# Editing a minibinder against a putative bacterial transcriptional regulator

The target was a putative transcriptional regulator from bacteria, possibly a single domain of the full protein. Its binding site combined hydrophobic helix surfaces with a loop carrying polar and nonpolar side chains. The binder was an 89-residue miniprotein that met this site with three helices. Every structure and outcome here was computed, and none was measured.

Target sequence: MSKLKPTNPDFLNGVPELLVLQLLARTPMHGYELVRSIARATDTQLEFGEGCIYPILHRLEREGLLAGETVQAGKRTRIVYRVTAAGLQRLAQSTSAWEAVVASVNRVLQGGGDADTAMA

Starting binder: SDKEQFLDQIRMLIRLARHAQRRARGHPENAEARRFLRELQVAERVLEKIYEAVRTGNLSFEEMNAYGEIMVPILRAMLDMLEKLRAMD

In silico complex, binder last:
Amino acid sequence: MSKLKPTNPDFLNGVPELLVLQLLARTPMHGYELVRSIARATDTQLEFGEGCIYPILHRLEREGLLAGETVQAGKRTRIVYRVTAAGLQRLAQSTSAWEAVVASVNRVLQGGGDADTAMA
Amino acid sequence: SDKEQFLDQIRMLIRLARHAQRRARGHPENAEARRFLRELQVAERVLEKIYEAVRTGNLSFEEMNAYGEIMVPILRAMLDMLEKLRAMD
Repeated sequence: MSKLKPTNPDFLNGVPELLVLQLLARTPMHGYELVRSIARATDTQLEFGEGCIYPILHRLEREGLLAGETVQAGKRTRIVYRVTAAGLQRLAQSTSAWEAVVASVNRVLQGGGDADTAMA
Repeated sequence: SDKEQFLDQIRMLIRLARHAQRRARGHPENAEARRFLRELQVAERVLEKIYEAVRTGNLSFEEMNAYGEIMVPILRAMLDMLEKLRAMD
């Protein structure tokens, strides 16, 4: 069993990594804001602490998918993360139209019970 | 293990799908919320089938990747639906 491809170009490494990229693509923010934004975006159903999120930020920055920018906020220095062009391309490759997802789901369920719930 | 981590991620998505369904049921007169509910019910069934296949199956790495590729758009759709459902408050 080989782990030589821990990063799948077509599939992001897990749910928290996808959340990081999705939310930062909408709004650049620092890591603390991102932790809170993930909880808000998922109605607190998925929460990930700083111990999970910061390693993801560092790895994605090292891979060129995020860029950190030092910003002066009064007397404090903060790092604001944003998704790079490469990160946006990765995110787009992981996204398909909702219609295609529904069609794929229907095929997987073949013989599923959605005949009575079929929509016009 | 990779299998256990994958199962954990599927459970996260199932939890999110069930929550989103409860939220959509809070807007029963909204046609878009009713459409979301139906789509979320389908998503939950797919995720449950993927979970069972991974839990019980002798899946190759390639087969697990194919399931992962399906899970990504499901997560994105659910996040979009939750955002819209929050706006219905």

Each trial edited the binder and was compared with the parent, the best design up to that point.

## Trial 1: Glu39→Trp, Asn65→Ala, Glu83→Lys, Arg86→Glu

Binder Glu39 hydrogen-bonded to target Trp98, and Asn65 grazed target Asn8. Binder Glu83 and Arg86 formed salt bridges with target Arg26 and Asp43, respectively. The variant was a poorer predicted binder, with no reliable pose. Both charge reversals would put like charges together, a plausible cause, although neither was tested alone.

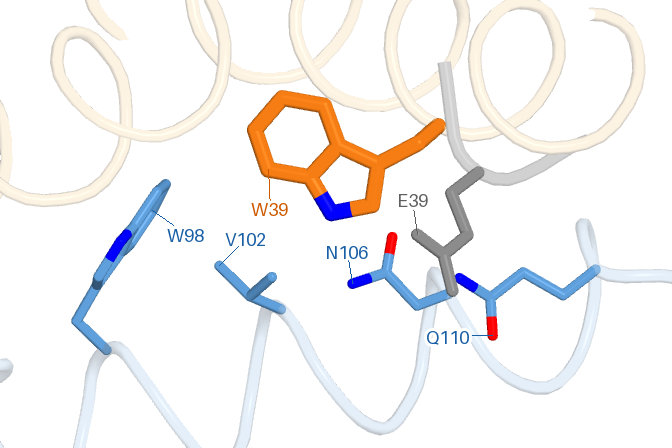
Glu39→Trp with target Trp98, Val102, Asn106 and Gln110; close-ups show the old side chain in gray, the new in orange and target residues in blue. In every panel, a dashed line is a polar contact in that particular model; the discussion ignores those that don't recur across predictions.

## Trial 2: Glu69→Pro, Ile74→Gln, Leu79→His, Leu82→Ile

In helix 3, Leu79 rested on target Leu19. Glu69, Ile74 and Leu82 only brushed the target, at Phe11, Val101 and Ala41 to Asp43, respectively. These edits were predicted to be severely damaging, and the binder's placement became uncertain. Proline may have disrupted the helix, while glutamine and histidine made hydrophobic positions polar.

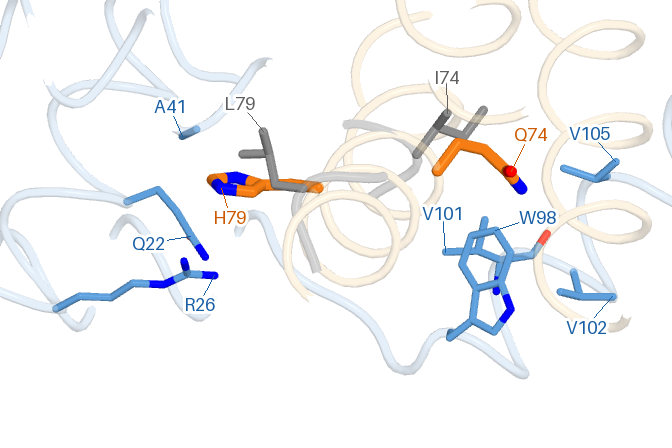
Leu79→His and Ile74→Gln, laid onto the parent's pose, with target Gln22, Arg26, Ala41, Trp98 and Val101.

## Trial 3: Leu79→Gln

This trial changed only the leucine that lay against target Leu19. The result was a large predicted loss, leaving no trustworthy pose. Glutamine is close to leucine in size, but its amide needs hydrogen-bond partners that a leucine surface cannot supply. The position probably required snug nonpolar packing.

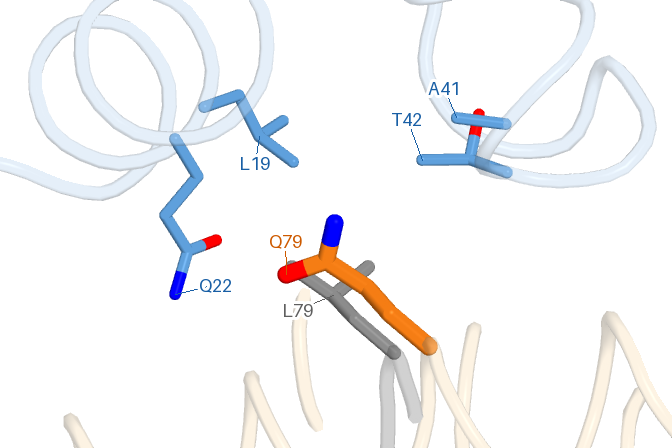
Leu79→Gln with target Leu19, Gln22, Ala41 and Thr42.

## Trial 4: Phe61→Leu

Binder Phe61, in helix 3, leaned on target Lys5. The edit was predicted to be neutral, and the parent was kept. Leu61 met target Pro9 instead, suggesting that a smaller hydrophobic group could serve about as well here.

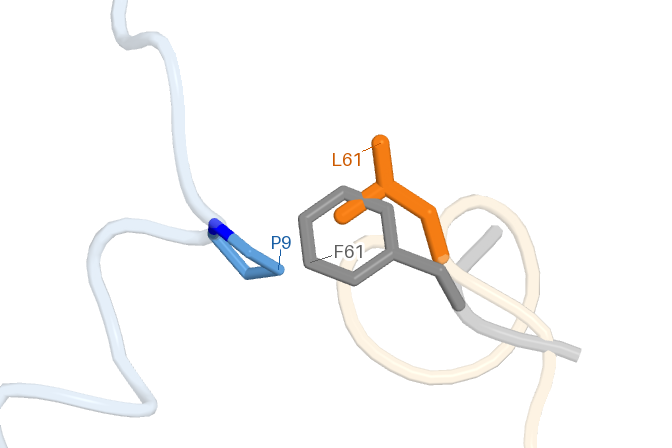
Phe61→Leu with target Pro9, the old binder laid onto the new pose.

## Trial 5: Leu75→His

Binder Leu75, one helical turn from Leu79, nestled against target Val15 and Leu18. Histidine was predicted to destabilize the complex greatly, and no dependable arrangement emerged. A flat, polar ring was probably ill suited to these branched aliphatic neighbors.

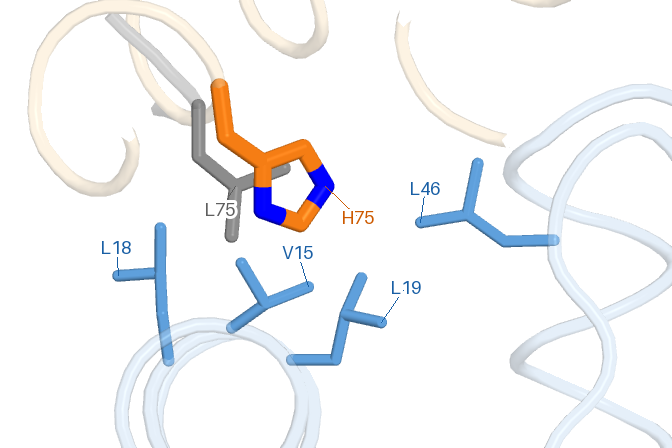
Leu75→His with target Val15, Leu18, Leu19 and Leu46.

## Trial 6: Glu39→Gln, Asn65→Gln, Glu69→Gln, Glu83→Leu

Binder Glu39 bonded to target Trp98 and Glu83 paired with target Arg26, while Asn65 and Glu69 lightly touched target Asn8 and Phe11. Together the edits were predicted to be deleterious. The pose was unresolved, but leucine could not have kept the salt bridge to Arg26, which may have contributed.

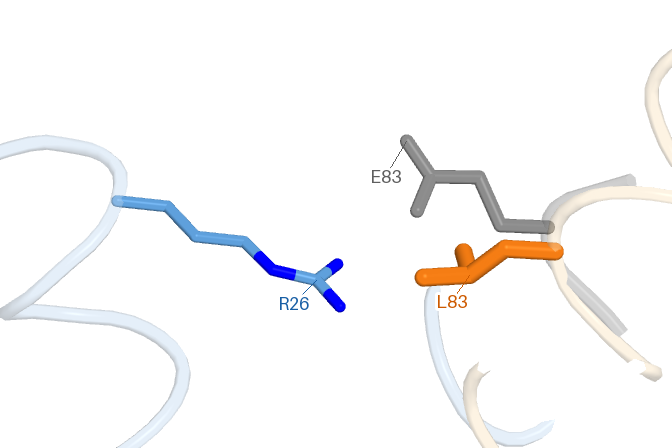
Glu83→Leu, laid onto the parent's pose, with target Arg26.

## Trial 7: Glu83→Met

Here the salt-bridge partner of target Arg26 was replaced alone. A predicted loss followed. Met83 still lay against the arginine but offered no charge, and binder Arg86 lost its hydrogen bond to the target Ala41 backbone. Packing apparently could not substitute for the ion pair.

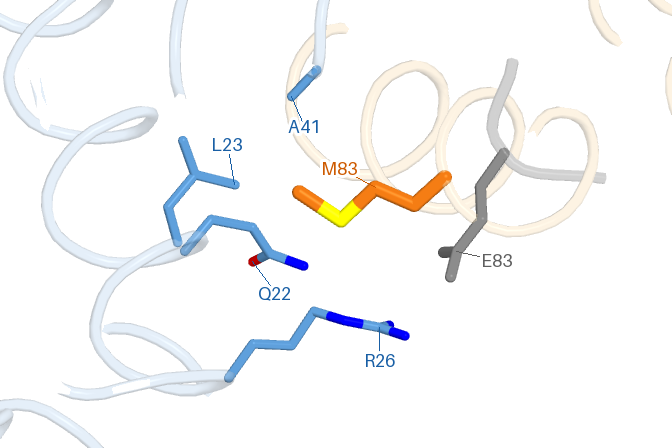
Glu83→Met with target Gln22, Leu23, Arg26 and Ala41.

## Trial 8: Arg23→Val

Arg23, in helix 1, formed a salt bridge with target Asp43, which binder His19 and Arg86 also engaged. The edit was predicted to be advantageous, and this variant became the parent.

Val23 made no lasting target contact, and the pose shifted. Binder Asp2 reached target Phe11 and Leu12, and binder Leu16 reached target Leu46, while binder Gln9 left target Val15. Asp43 may have had partners enough, so releasing the arginine perhaps let helix 1 settle better.

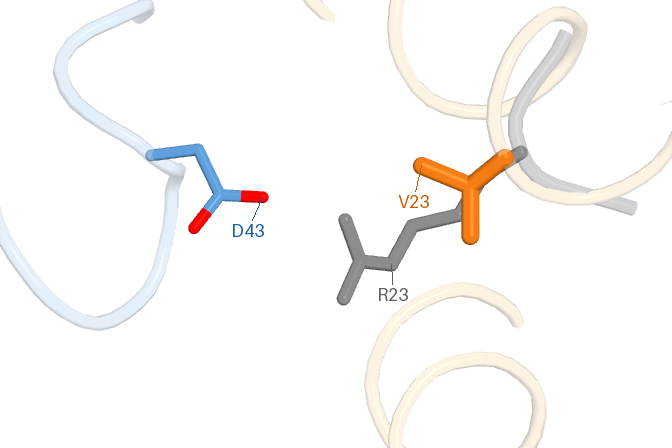
Arg23→Val with target Asp43.

## Trial 9: Asp2→Glu, His19→Met, Met64→Asp, Leu79→Val

Binder Asp2 touched target Pro9, Phe11 and Leu12, and His19 hydrogen-bonded to target Asp43. Binder Met64 and Leu79 covered target Phe11 and Leu19, respectively. This was a far poorer predicted binder, lacking a credible pose. Losing the histidine's bond, placing a charge beside Phe11 and shortening Leu79 could each have mattered.

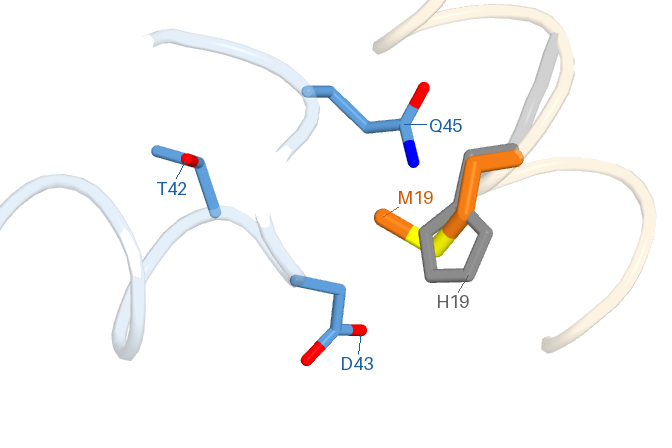
His19→Met, laid onto the parent's pose, with target Thr42, Asp43 and Gln45.

## Trial 10: Gln41→Glu, Val72→Thr

Gln41, in helix 2, had no persistent target contact, whereas Val72, in helix 3, sat against target Gly14 and Leu18. The pair was predicted to be strongly deleterious.

Glu41 also stayed clear of the target, and Thr72 touched target Leu18 and Ser94. The pose moved, with helix 1 regaining target Val15 but losing contacts at Phe11 and Leu12. A hydroxyl on a nonpolar surface seemed the likelier cause, though the edits were not separated.

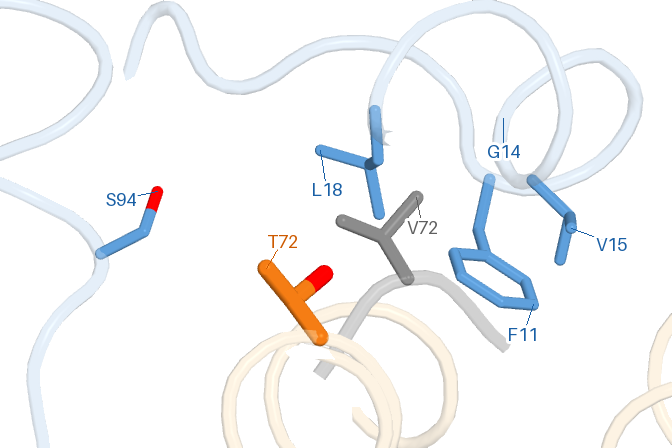
Val72→Thr with target Phe11, Gly14, Val15, Leu18 and Ser94.

## Trial 11: Gln9→His, Leu16→Lys, Arg35→Asn, Leu82→Tyr

Binder Gln9 hydrogen-bonded to the target Leu12 backbone, and Leu16 lay along target Thr42, Gln45 and Leu46. Binder Leu82 skimmed target Ala41 and Thr42, and Arg35 had no steady partner. The set brought a large predicted loss, and the complex could not be modelled with confidence. Burying lysine's charge or crowding in a tyrosine might explain it.

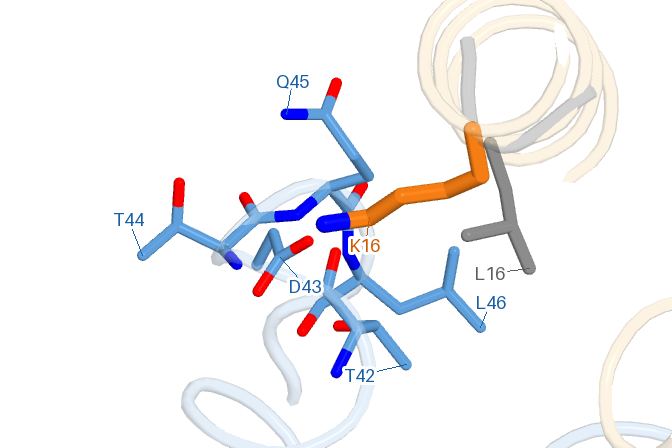
Leu16→Lys, laid onto the parent's pose, with target Thr42, Asp43, Gln45 and Leu46.

## Trial 12: Ala20→Leu, Glu83→Asp

Ala20, in helix 1, made no regular target contact, and Glu83 paired with target Arg26. The variant was a better predicted binder, so both edits were carried forward.

Asp83 kept the salt bridge, while Leu20 remained off the target. Binder Leu82 gained packing on target Thr42 as Leu16 lost it, and binder Arg86 exchanged its backbone bond from target Ala41 to Arg40. The shorter acid may have drawn helix 3 closer, or leucine may have firmed up the binder's fold.

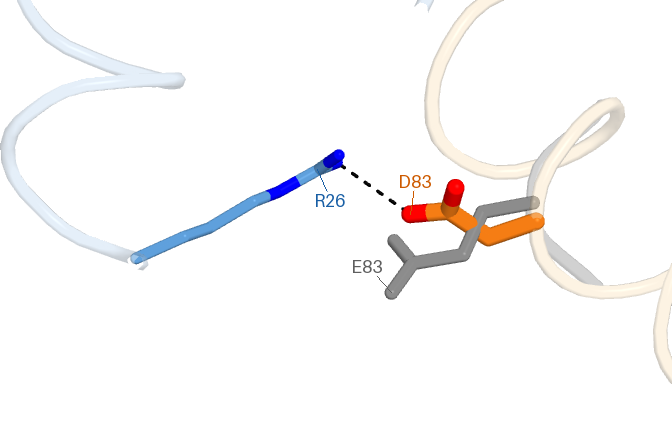
Glu83→Asp with target Arg26.

## Trial 13: Phe6→Tyr, Arg15→Lys

In helix 1, Phe6 pressed against target Phe11 and Leu12, and Arg15 hydrogen-bonded to the target Gln45 backbone. These substitutions were predicted to be highly damaging, and no convincing pose remained. Both were chemically conservative, but tyrosine adds a hydroxyl that is costly to bury, and lysine lacks arginine's reach and bonding geometry. Either could have been responsible.

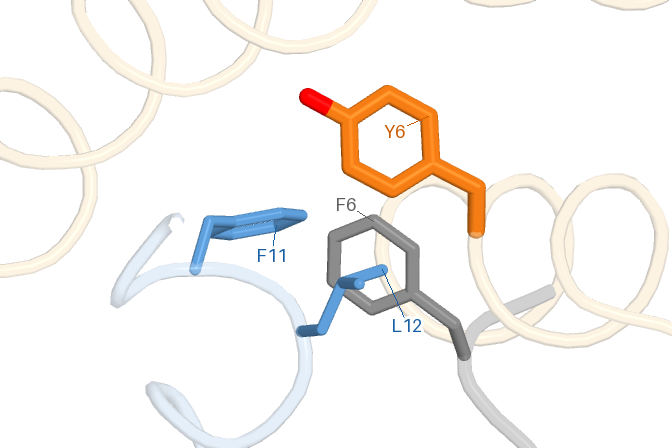
Phe6→Tyr with target Phe11 and Leu12.

## Trial 14: Asp2→Tyr, Glu39→Gln, Val42→Ala, Arg76→Ala

Binder Asp2 lay against target Pro9, Phe11 and Leu12, and Glu39 no longer held a steady contact. Binder Val42 touched target Val105 and Leu109. Binder Arg76 rested on target Leu18 and Leu91 and hydrogen-bonded to Gln22, Ser94 and the Leu91 backbone. The combination was predicted to stabilize the complex and became the parent.

Tyr2 kept the same neighbors, Gln39 met target Trp98, Ala42 just reached target Ala118, and Ala76 sat on target Thr95. An aromatic ring plausibly suited the hydrophobic patch better than aspartate did, although no edit could be credited individually. Arg76's hydrogen bonds were dispensable in this combination.

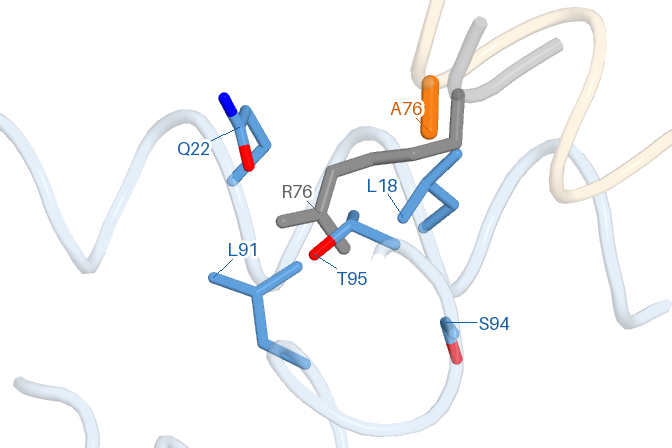
Arg76→Ala with target Leu18, Gln22, Leu91, Ser94 and Thr95.

## Trial 15: Tyr2→Glu, Met12→Gln, Phe61→Leu, Leu75→Tyr

Binder Tyr2 and Phe61 both contacted target Pro9 and Phe11, with Tyr2 also on Leu12. Binder Met12 spanned target Leu46 to Phe48, and Leu75 touched target Val15, Leu18 and Leu19. The outcome was a steep predicted loss.

Glu2 let go of target Phe11, Leu61 of Pro9, and Gln12 of Phe48, though it bonded to the Glu47 backbone. Tyr75 additionally reached target Leu46, while binder Leu16, Ala76 and Leu79 lost packing. The larger ring may have wedged the surfaces apart, compounding the weaker hydrophobic coverage elsewhere.

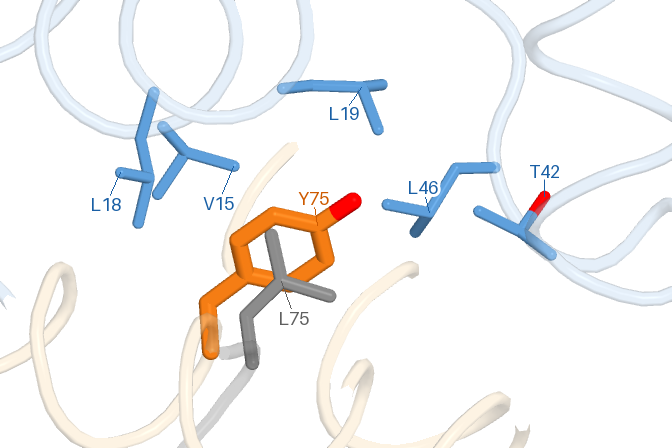
Leu75→Tyr with target Val15, Leu18, Leu19, Thr42 and Leu46.

## Trial 16: Arg35→Ala, Ala42→Val, Phe61→Glu, Pro73→Ala

Binder Phe61 covered target Pro9 and Phe11. Ala42 grazed target Ala118, Pro73 grazed target Ser94 and Val101, and Arg35 had no stable contact. The edits were predicted to be tolerated, with no clear gain, so the parent stayed.

Glu61 retained target Phe11, Val42 and Ala73 made only glancing contacts, and Ala35 made no steady one. These positions appeared permissive, though opposing effects could have cancelled.

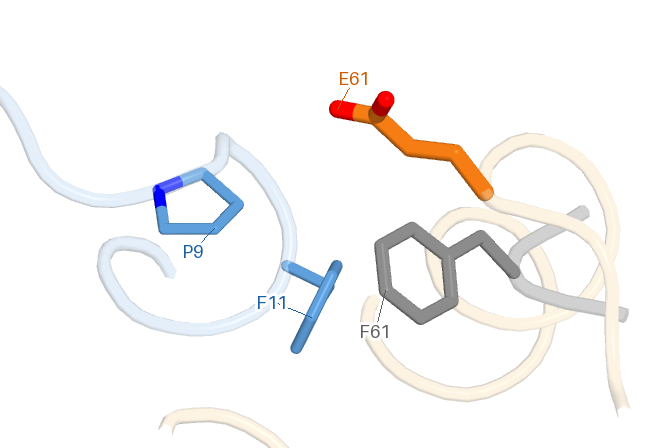
Phe61→Glu with target Pro9 and Phe11.

## Trial 17: Phe6→Ile, Ala76→His

Binder Phe6 rested on target Phe11 and Leu12, and Ala76 on target Thr95. The pair was predicted to destabilize the complex markedly.

Ile6 held no steady target contact, while His76 still touched Thr95. Binder Asn65 also lost its bond to the target Phe11 backbone. Removing the aromatic ring probably loosened this patch, but histidine may have shared the blame.

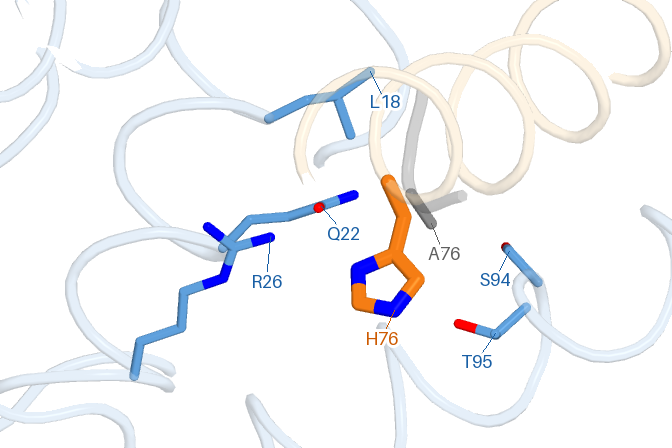
Ala76→His with target Leu18, Gln22, Arg26, Ser94 and Thr95.

## The final design

The best design came from trial 14 and was a far better predicted binder than the start, with a confidently modelled interface. It carried Asp2→Tyr, Ala20→Leu, Arg23→Val, Glu39→Gln, Val42→Ala, Arg76→Ala and Glu83→Asp.

Final binder: SYKEQFLDQIRMLIRLARHLQRVARGHPENAEARRFLRQLQAAERVLEKIYEAVRTGNLSFEEMNAYGEIMVPILAAMLDMLDKLRAMD

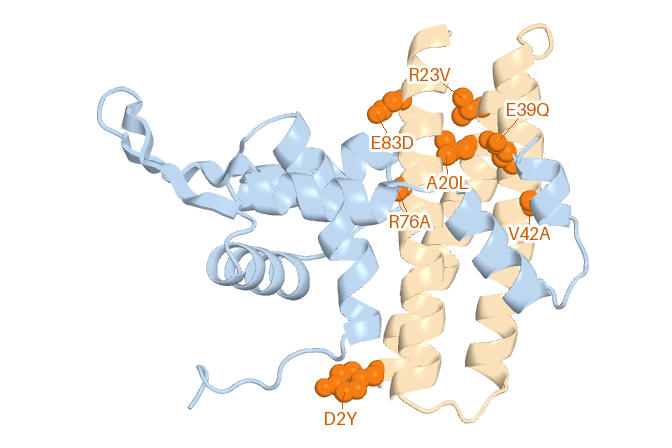
The whole final complex, with the target pale blue, the binder pale orange and side chains that differ from the start as orange spheres.

## What this target wants from a binder

The predictions favored aliphatic packing from helix 3, with binder Val72, Leu75 and Leu79 against target Gly14, Val15, Leu18 and Leu19. Polar replacements at 75 and 79 were each enough for a large predicted loss. The best design also covered target Pro9, Phe11 and Leu12 with Tyr2 and Phe6, and the Leu46 loop with Met12 and Leu16, although support for these came from combined edits.

Among polar contacts, the predictions favored an acid at binder position 83, facing target Arg26. The best design retained His19 and Arg86 at target Asp43, and Arg15 at the Gln45 backbone. Valine was preferred to arginine at 23 despite the lost salt bridge, alanine sufficed at 76, and position 61 accepted varied side chains.

The modelling argued against polar or bulkier groups in the leucine patch, against replacing Phe6, and against removing or reversing the charge at 83.